# Changing a nanobody against a Streptomyces HicB family protein

The target, a HicB family protein from Streptomyces: MITYKATAERRGPFWVVRVDGLPEGEQNTTQGLTWTEAHENARDLVSLVLGIDDDPAAYAVELLLAEASGRTTPTH

The starting nanobody, numbered sequentially along its chain: EVQLVESGGGLVQAGGFLRLSCELRGSGFGLRRMAWFRQAPGKEREFVAGMRGEGGEEEFVKGRFTISRDNAKSTVYLQMSSLKPEDTAIYFCARLVANFSYVLESFQSYWGRGTQVTVSS

The two are predicted to dock like this:
Amino acid sequence: MITYKATAERRGPFWVVRVDGLPEGEQNTTQGLTWTEAHENARDLVSLVLGIDDDPAAYAVELLLAEASGRTTPTH
Amino acid sequence: EVQLVESGGGLVQAGGFLRLSCELRGSGFGLRRMAWFRQAPGKEREFVAGMRGEGGEEEFVKGRFTISRDNAKSTVYLQMSSLKPEDTAIYFCARLVANFSYVLESFQSYWGRGTQVTVSS
Repeated sequence: MITYKATAERRGPFWVVRVDGLPEGEQNTTQGLTWTEAHENARDLVSLVLGIDDDPAAYAVELLLAEASGRTTPTH
Repeated sequence: EVQLVESGGGLVQAGGFLRLSCELRGSGFGLRRMAWFRQAPGKEREFVAGMRGEGGEEEFVKGRFTISRDNAKSTVYLQMSSLKPEDTAIYFCARLVANFSYVLESFQSYWGRGTQVTVSS
């Protein structure tokens, strides 16, 4: 099972999310009002771009907070 | 790759109707968060109608337009009725990558090339 890393940064009322590992030329950014919505939207973006079922058993998205320094911590 | 292809535009007289079609290609799981926008000359692009993949619809335009889908054809429709000259615009299909209620920047969604609708008086 592949896990896609994504980072979220707070921008005004939104979490702005960038998903790593998607093909060049495809959309790799989404947003949500809540952390949960941002995670769901990141999963949806992966499903759309790669043309795969968004079944939790097919892939995972790890959503990490983007810190002021831009540092992220992957978990796998 | 993900592509959106609009069709069904054309010239129609006031009071008429049109059905626009938007086919999503390149993804079997993409008919969620489909929306229609329009842009008239000299105006900004505006939201017309939207559809969620979970059975909900969001509809904005004056109640004269409705949105529907055919999952087997990977196609979303905009049914336009009681058309007026002020409805003249390029109509764009979009697959939104965020919530329908947001104003999205163009690079954050997939957009079709648009189909012209011209309503004569």

All structures and binding effects here are inferred by computation, not observed in experiments.

## Trial 1

Q: In the binder's CDR3 loop, Arg95 forms a salt bridge with target Asp44 and rests against target Leu48. How is binding affected by tyrosine in its place?

A: Very negatively, the prediction says, so the starting design remains the parent. No reliable bound arrangement emerges. Tyrosine offers a packing surface but no positive charge, which Asp44 probably needs.

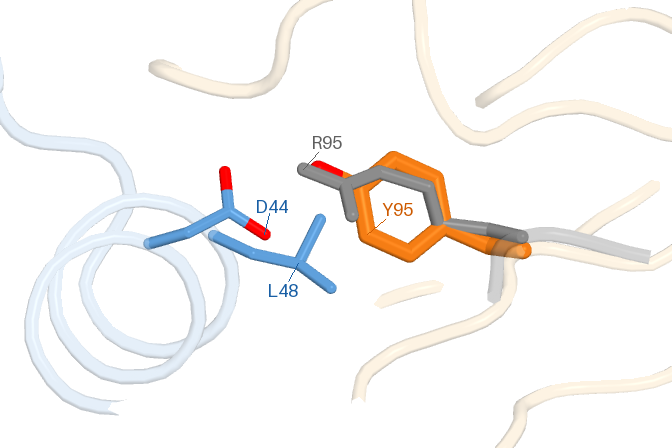
Tyrosine (orange) in place of Arg95 (gray), overlaid on the parent's pose, with target Asp44 and Leu48 (blue). Throughout, dashed lines are the polar contacts of just the one model drawn; the text follows the consensus of the predictions, so the two can differ.

## Trial 2

Q: In CDR3, Leu104 grazes target Gln31, while Tyr110 hydrogen-bonds to target Glu26 and the Gln27 backbone and lies against Gln27 and Leu48. With glutamate in place of both, how would the binder fare?

A: Likely far worse than the parent, with no dependable placement. A negative charge near target Glu26 and the loss of the ring are plausible causes, but the two changes cannot be separated.

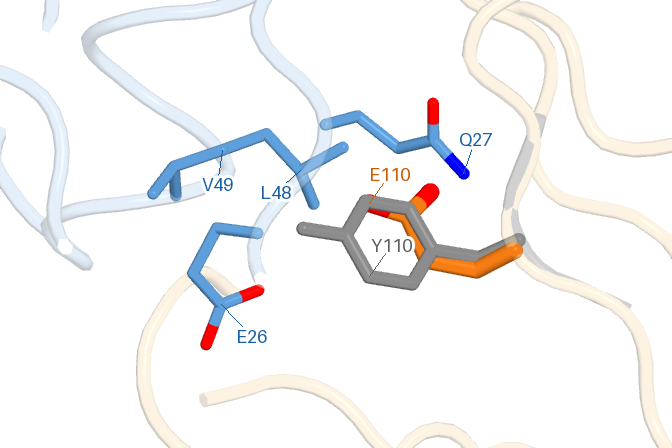
Glutamate in place of Tyr110, overlaid on the parent's pose, with target Glu26, Gln27 and Leu48.

## Trial 3

Q: Val97 in CDR3 sits against target Leu45, and its backbone hydrogen-bonds to target Thr30. True or false: threonine in its place weakens binding.

A: True, and the predicted loss is large. The variant's position on the target is uncertain. Threonine has nearly valine's shape, so the likely trouble is a polar hydroxyl in a hydrophobic spot.

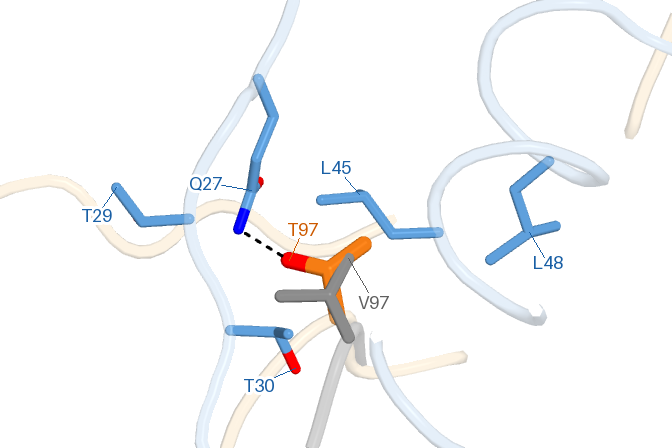
Threonine in place of Val97, with target Gln27, Thr30, Leu45 and Leu48.

## Trial 4

Q: Binder Leu104 only brushes target Gln31. Would a variant with isoleucine in its place bind better or worse than the parent?

A: Worse, by prediction, and without a trustworthy bound structure. The faint original contact does not explain the loss.

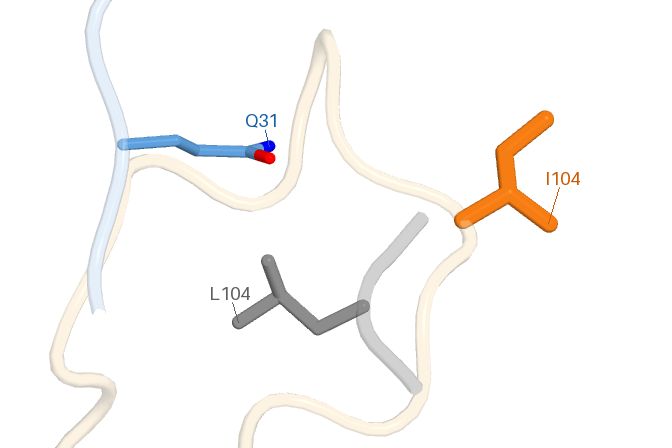
Isoleucine in place of Leu104, with target Gln31.

## Trial 5

Q: Binder Arg95 pairs with target Asp44 and leans on target Leu48. What does leucine in its place do to affinity?

A: Computed affinity falls steeply, and no convincing complex forms. Leucine, like tyrosine, is uncharged, suggesting that hydrophobic contact cannot stand in for the salt bridge.

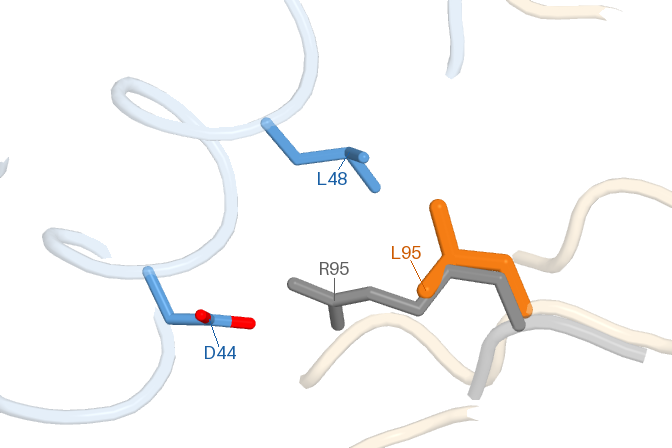
Leucine in place of Arg95, overlaid on the parent's pose, with target Asp44 and Leu48.

## Trial 6

Q: Phe29, in the binder's CDR1, lies across target loop residues Gly51, Ile52 and Asp53. Does leucine in its place disrupt association?

A: Yes, modelled association weakens, and the new contacts are uncertain. Leucine is still hydrophobic but may cover this loop less well than a broad, flat ring.

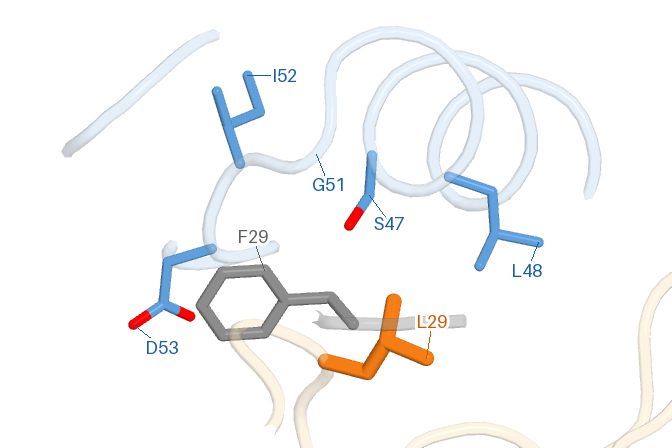
Leucine in place of Phe29, with target Gly51, Ile52 and Asp53.

## Trial 7

Q: Ala98 in CDR3 lightly touches target Thr30, Gln31 and Asn41. How is binding affected by glycine in its place?

A: Positively, according to the prediction, and this variant becomes the parent. Glycine keeps the same light contacts, while binder Arg33 now presses on target Asp44 and binder Gln108 on target Thr30. Losing the methyl group may give the loop room or flexibility to settle closer.

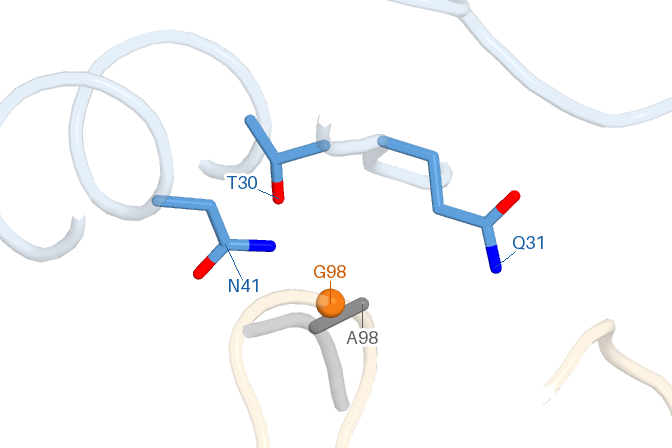
Glycine in place of Ala98, with target Thr30, Gln31 and Asn41.

## Trial 8

Q: Binder Arg32, in CDR1, and Arg95 both form salt bridges with target Asp44. The first also hydrogen-bonds to target Ser47, and the second meets target Leu48. With histidine in place of Arg32 and lysine in place of Arg95, how would the binder fare?

A: Likely much worse than the parent, with no clear binding position. Histidine is mostly neutral, and lysine lacks arginine's forked hydrogen-bonding tip. Either change, or both, could loosen the hold on Asp44.

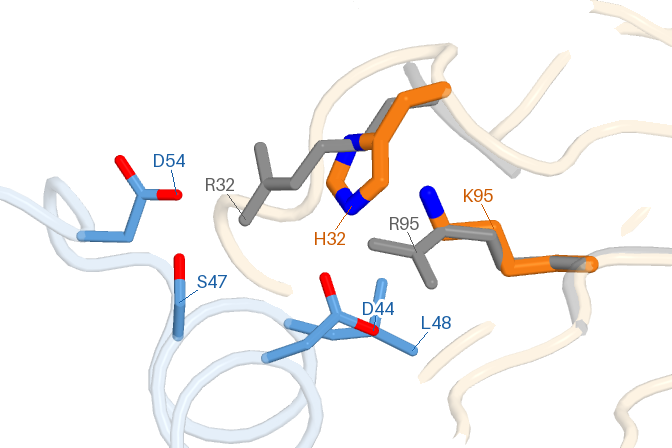
Histidine in place of Arg32 and lysine in place of Arg95, overlaid on the parent's pose, with target Asp44, Ser47 and Leu48.

## Trial 9

Q: Gly28 in CDR1 skims target Gly51, and Asn99 in CDR3 skims target Phe14, Leu33, Glu37 and Asn41. True or false: serine in place of Gly28, with threonine in place of Asn99, weakens binding.

A: False. Predicted binding strengthens, and both changes enter the parent. Ser28 still only skims Gly51. Thr99 nestles against target Phe14, Leu33 and Glu37, hydrogen-bonds to Glu37 and Asn41, and bonds through its backbone to Gln31. Its methyl and hydroxyl seem suited to this partly polar patch, though neither change is tested alone.

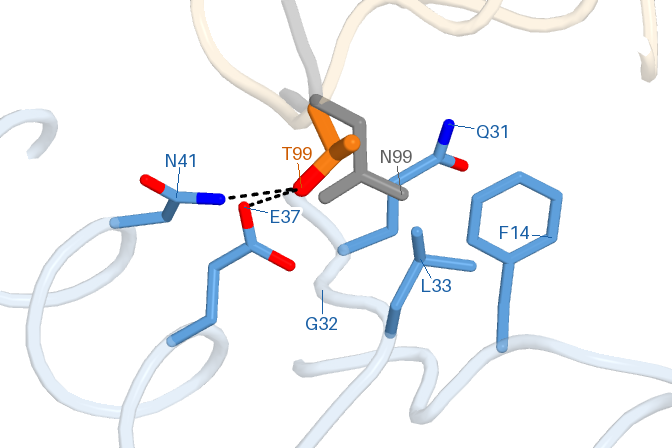
Threonine in place of Asn99, with target Phe14, Gln31, Leu33, Glu37 and Asn41.

## Trial 10

Q: Ser106 in CDR3 rests on target Phe14. Would a variant with tyrosine in its place bind better or worse than the parent?

A: Neither: predicted binding is about the same, and the parent stays. Tyrosine finds no lasting target contact, and binder Leu104 loses its packing against Phe14, so these contacts probably contribute little.

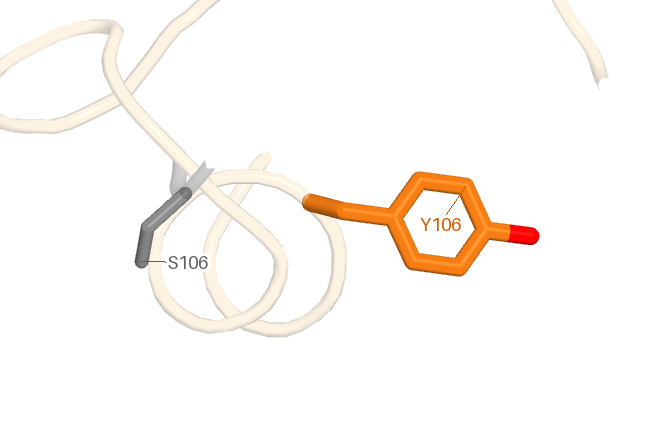
Tyrosine in place of Ser106, with the parent overlaid on the new pose and no target residue near enough to draw.

## Trial 11

Q: Binder Tyr110 hydrogen-bonds to target Glu26 and the Gln27 backbone while lying against Gln27 and Leu48. What does leucine in its place do to affinity?

A: Expected affinity drops sharply, and the binder cannot be placed reliably. Leucine's side chain makes no hydrogen bonds, so the site appears to need tyrosine's hydroxyl, its ring, or both.

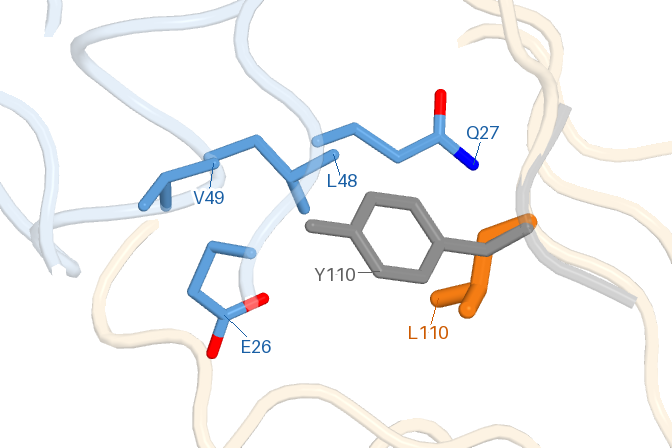
Leucine in place of Tyr110, overlaid on the parent's pose, with target Glu26, Gln27 and Leu48.

## Trial 12

Q: Gln108 in CDR3 touches and hydrogen-bonds to target Thr29. Does glycine in its place disrupt association?

A: No, modelled association is essentially unaffected, and the parent is kept. The glycine backbone bonds to target Gln27, and binder Phe107 settles against target Thr29. Meanwhile, binder Thr99 loses its backbone-to-backbone bond with target Gln31, and binder Leu104 its packing against target Phe14. Gains and losses may cancel.

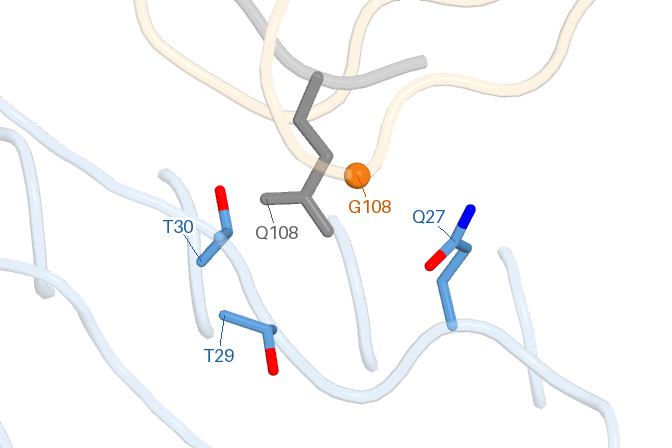
Glycine in place of Gln108, with target Gln27, Thr29 and Thr30.

## Trial 13

Q: Arg33 in CDR1 hydrogen-bonds to target Asn41 and lies against target Asp44 in a salt bridge. How is binding affected by glycine in its place?

A: Negatively, by a wide predicted margin, leaving no credible bound structure. Removing the side chain probably costs the binder an anchor on this target helix.

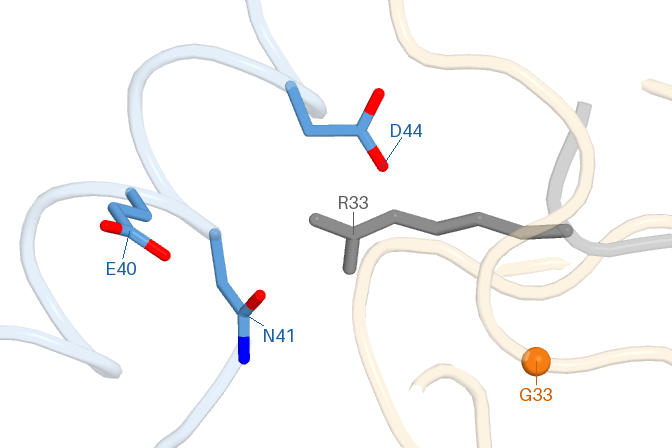
Glycine in place of Arg33, with target Glu40, Asn41 and Asp44.

## Trial 14

Q: Binder Gly98 makes only glancing contact with target Thr30, Gln31 and Asn41. With valine in its place, how would the binder fare?

A: Likely far worse than the parent, and its placement is uncertain. Since glycine also outperforms alanine, this position seems to need minimal bulk or a backbone shape that glycine adopts most easily.

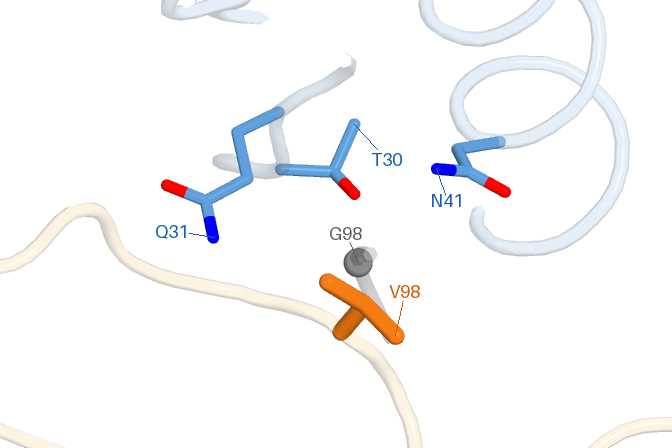
Valine in place of Gly98, with target Thr30, Gln31 and Asn41.

## Trial 15

Q: Phe107 in CDR3 scarcely reaches target Gln31. True or false: valine in its place weakens binding.

A: False. Predicted binding hardly shifts, and the change is not carried forward. Valine has no consistent target contact, suggesting that the ring adds little to the interface.

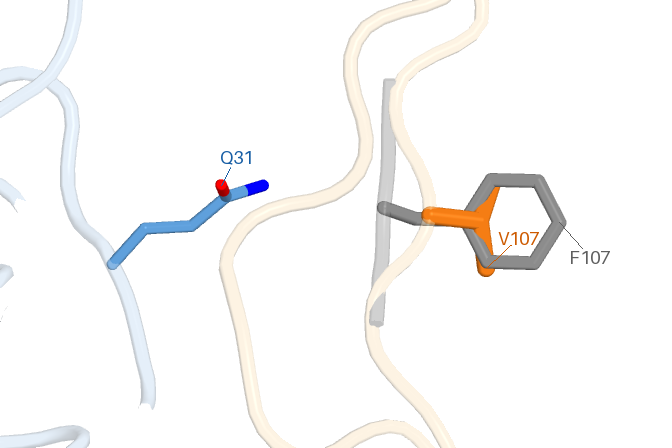
Valine in place of Phe107, with target Gln31.

## Trial 16

Q: Binder Val97 contacts target Leu45 and bonds through its backbone to target Thr30. Would a variant with leucine in its place bind better or worse than the parent?

A: Better, by prediction, and the change is kept. Leu97 fits against target Gln27 as well as Leu45, and the backbone bond to Thr30 now comes from binder Gly98. A longer nonpolar side chain probably fills this spot more fully, consistent with polar threonine's poor showing.

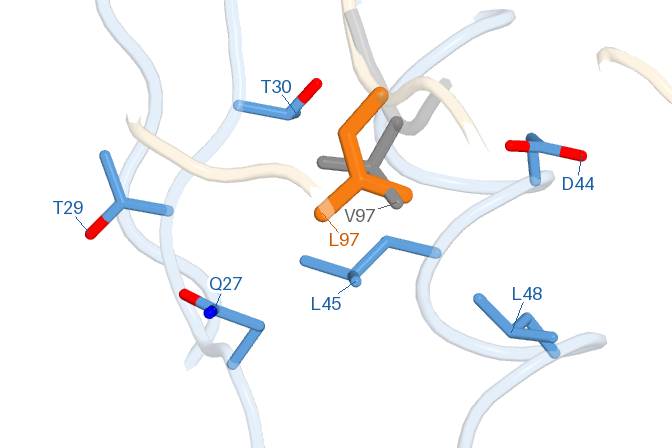
Leucine in place of Val97, with target Gln27, Thr30, Leu45 and Leu48.

## The best design and what the target favors

The best design overall: EVQLVESGGGLVQAGGFLRLSCELRGSSFGLRRMAWFRQAPGKEREFVAGMRGEGGEEEFVKGRFTISRDNAKSTVYLQMSSLKPEDTAIYFCARLLGTFSYVLESFQSYWGRGTQVTVSS

It carries serine in place of Gly28, leucine in place of Val97, glycine in place of Ala98 and threonine in place of Asn99. It is predicted to bind far better than the starting design, with moderate confidence in the modelled interface.

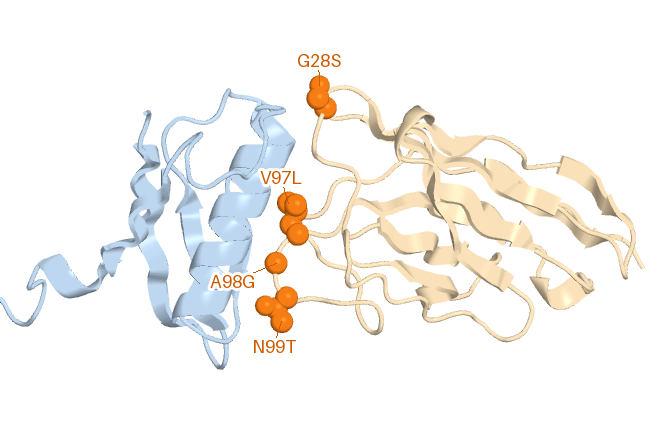
The final complex, with the target pale blue, the binder pale orange and side chains that differ from the start as orange spheres.

The predictions favor arginines at binder positions 32, 33 and 95, gathered around target Asp44, although only 33 and 95 are tested individually. They also favor two aromatic residues: binder Phe29 across the target loop at Ile52, and binder Tyr110 linking target Glu26, Gln27 and Leu48.

Within CDR3, the preferred pattern is hydrophobic leucine at 97 against target Leu45, glycine at 98, and probably threonine at 99 beside target Phe14, Leu33 and Glu37, a gain seen only together with binder Ser28. Binder positions 106, 107 and 108 tolerate the changes tried, without benefit.

The predictions argue against removing the binder's positive charges near target Asp44, trading Phe29 or Tyr110 for leucine, putting a polar group at 97 or adding bulk at 98. They also favor keeping binder Leu104, a reminder that a faint contact does not always make a position safe to change.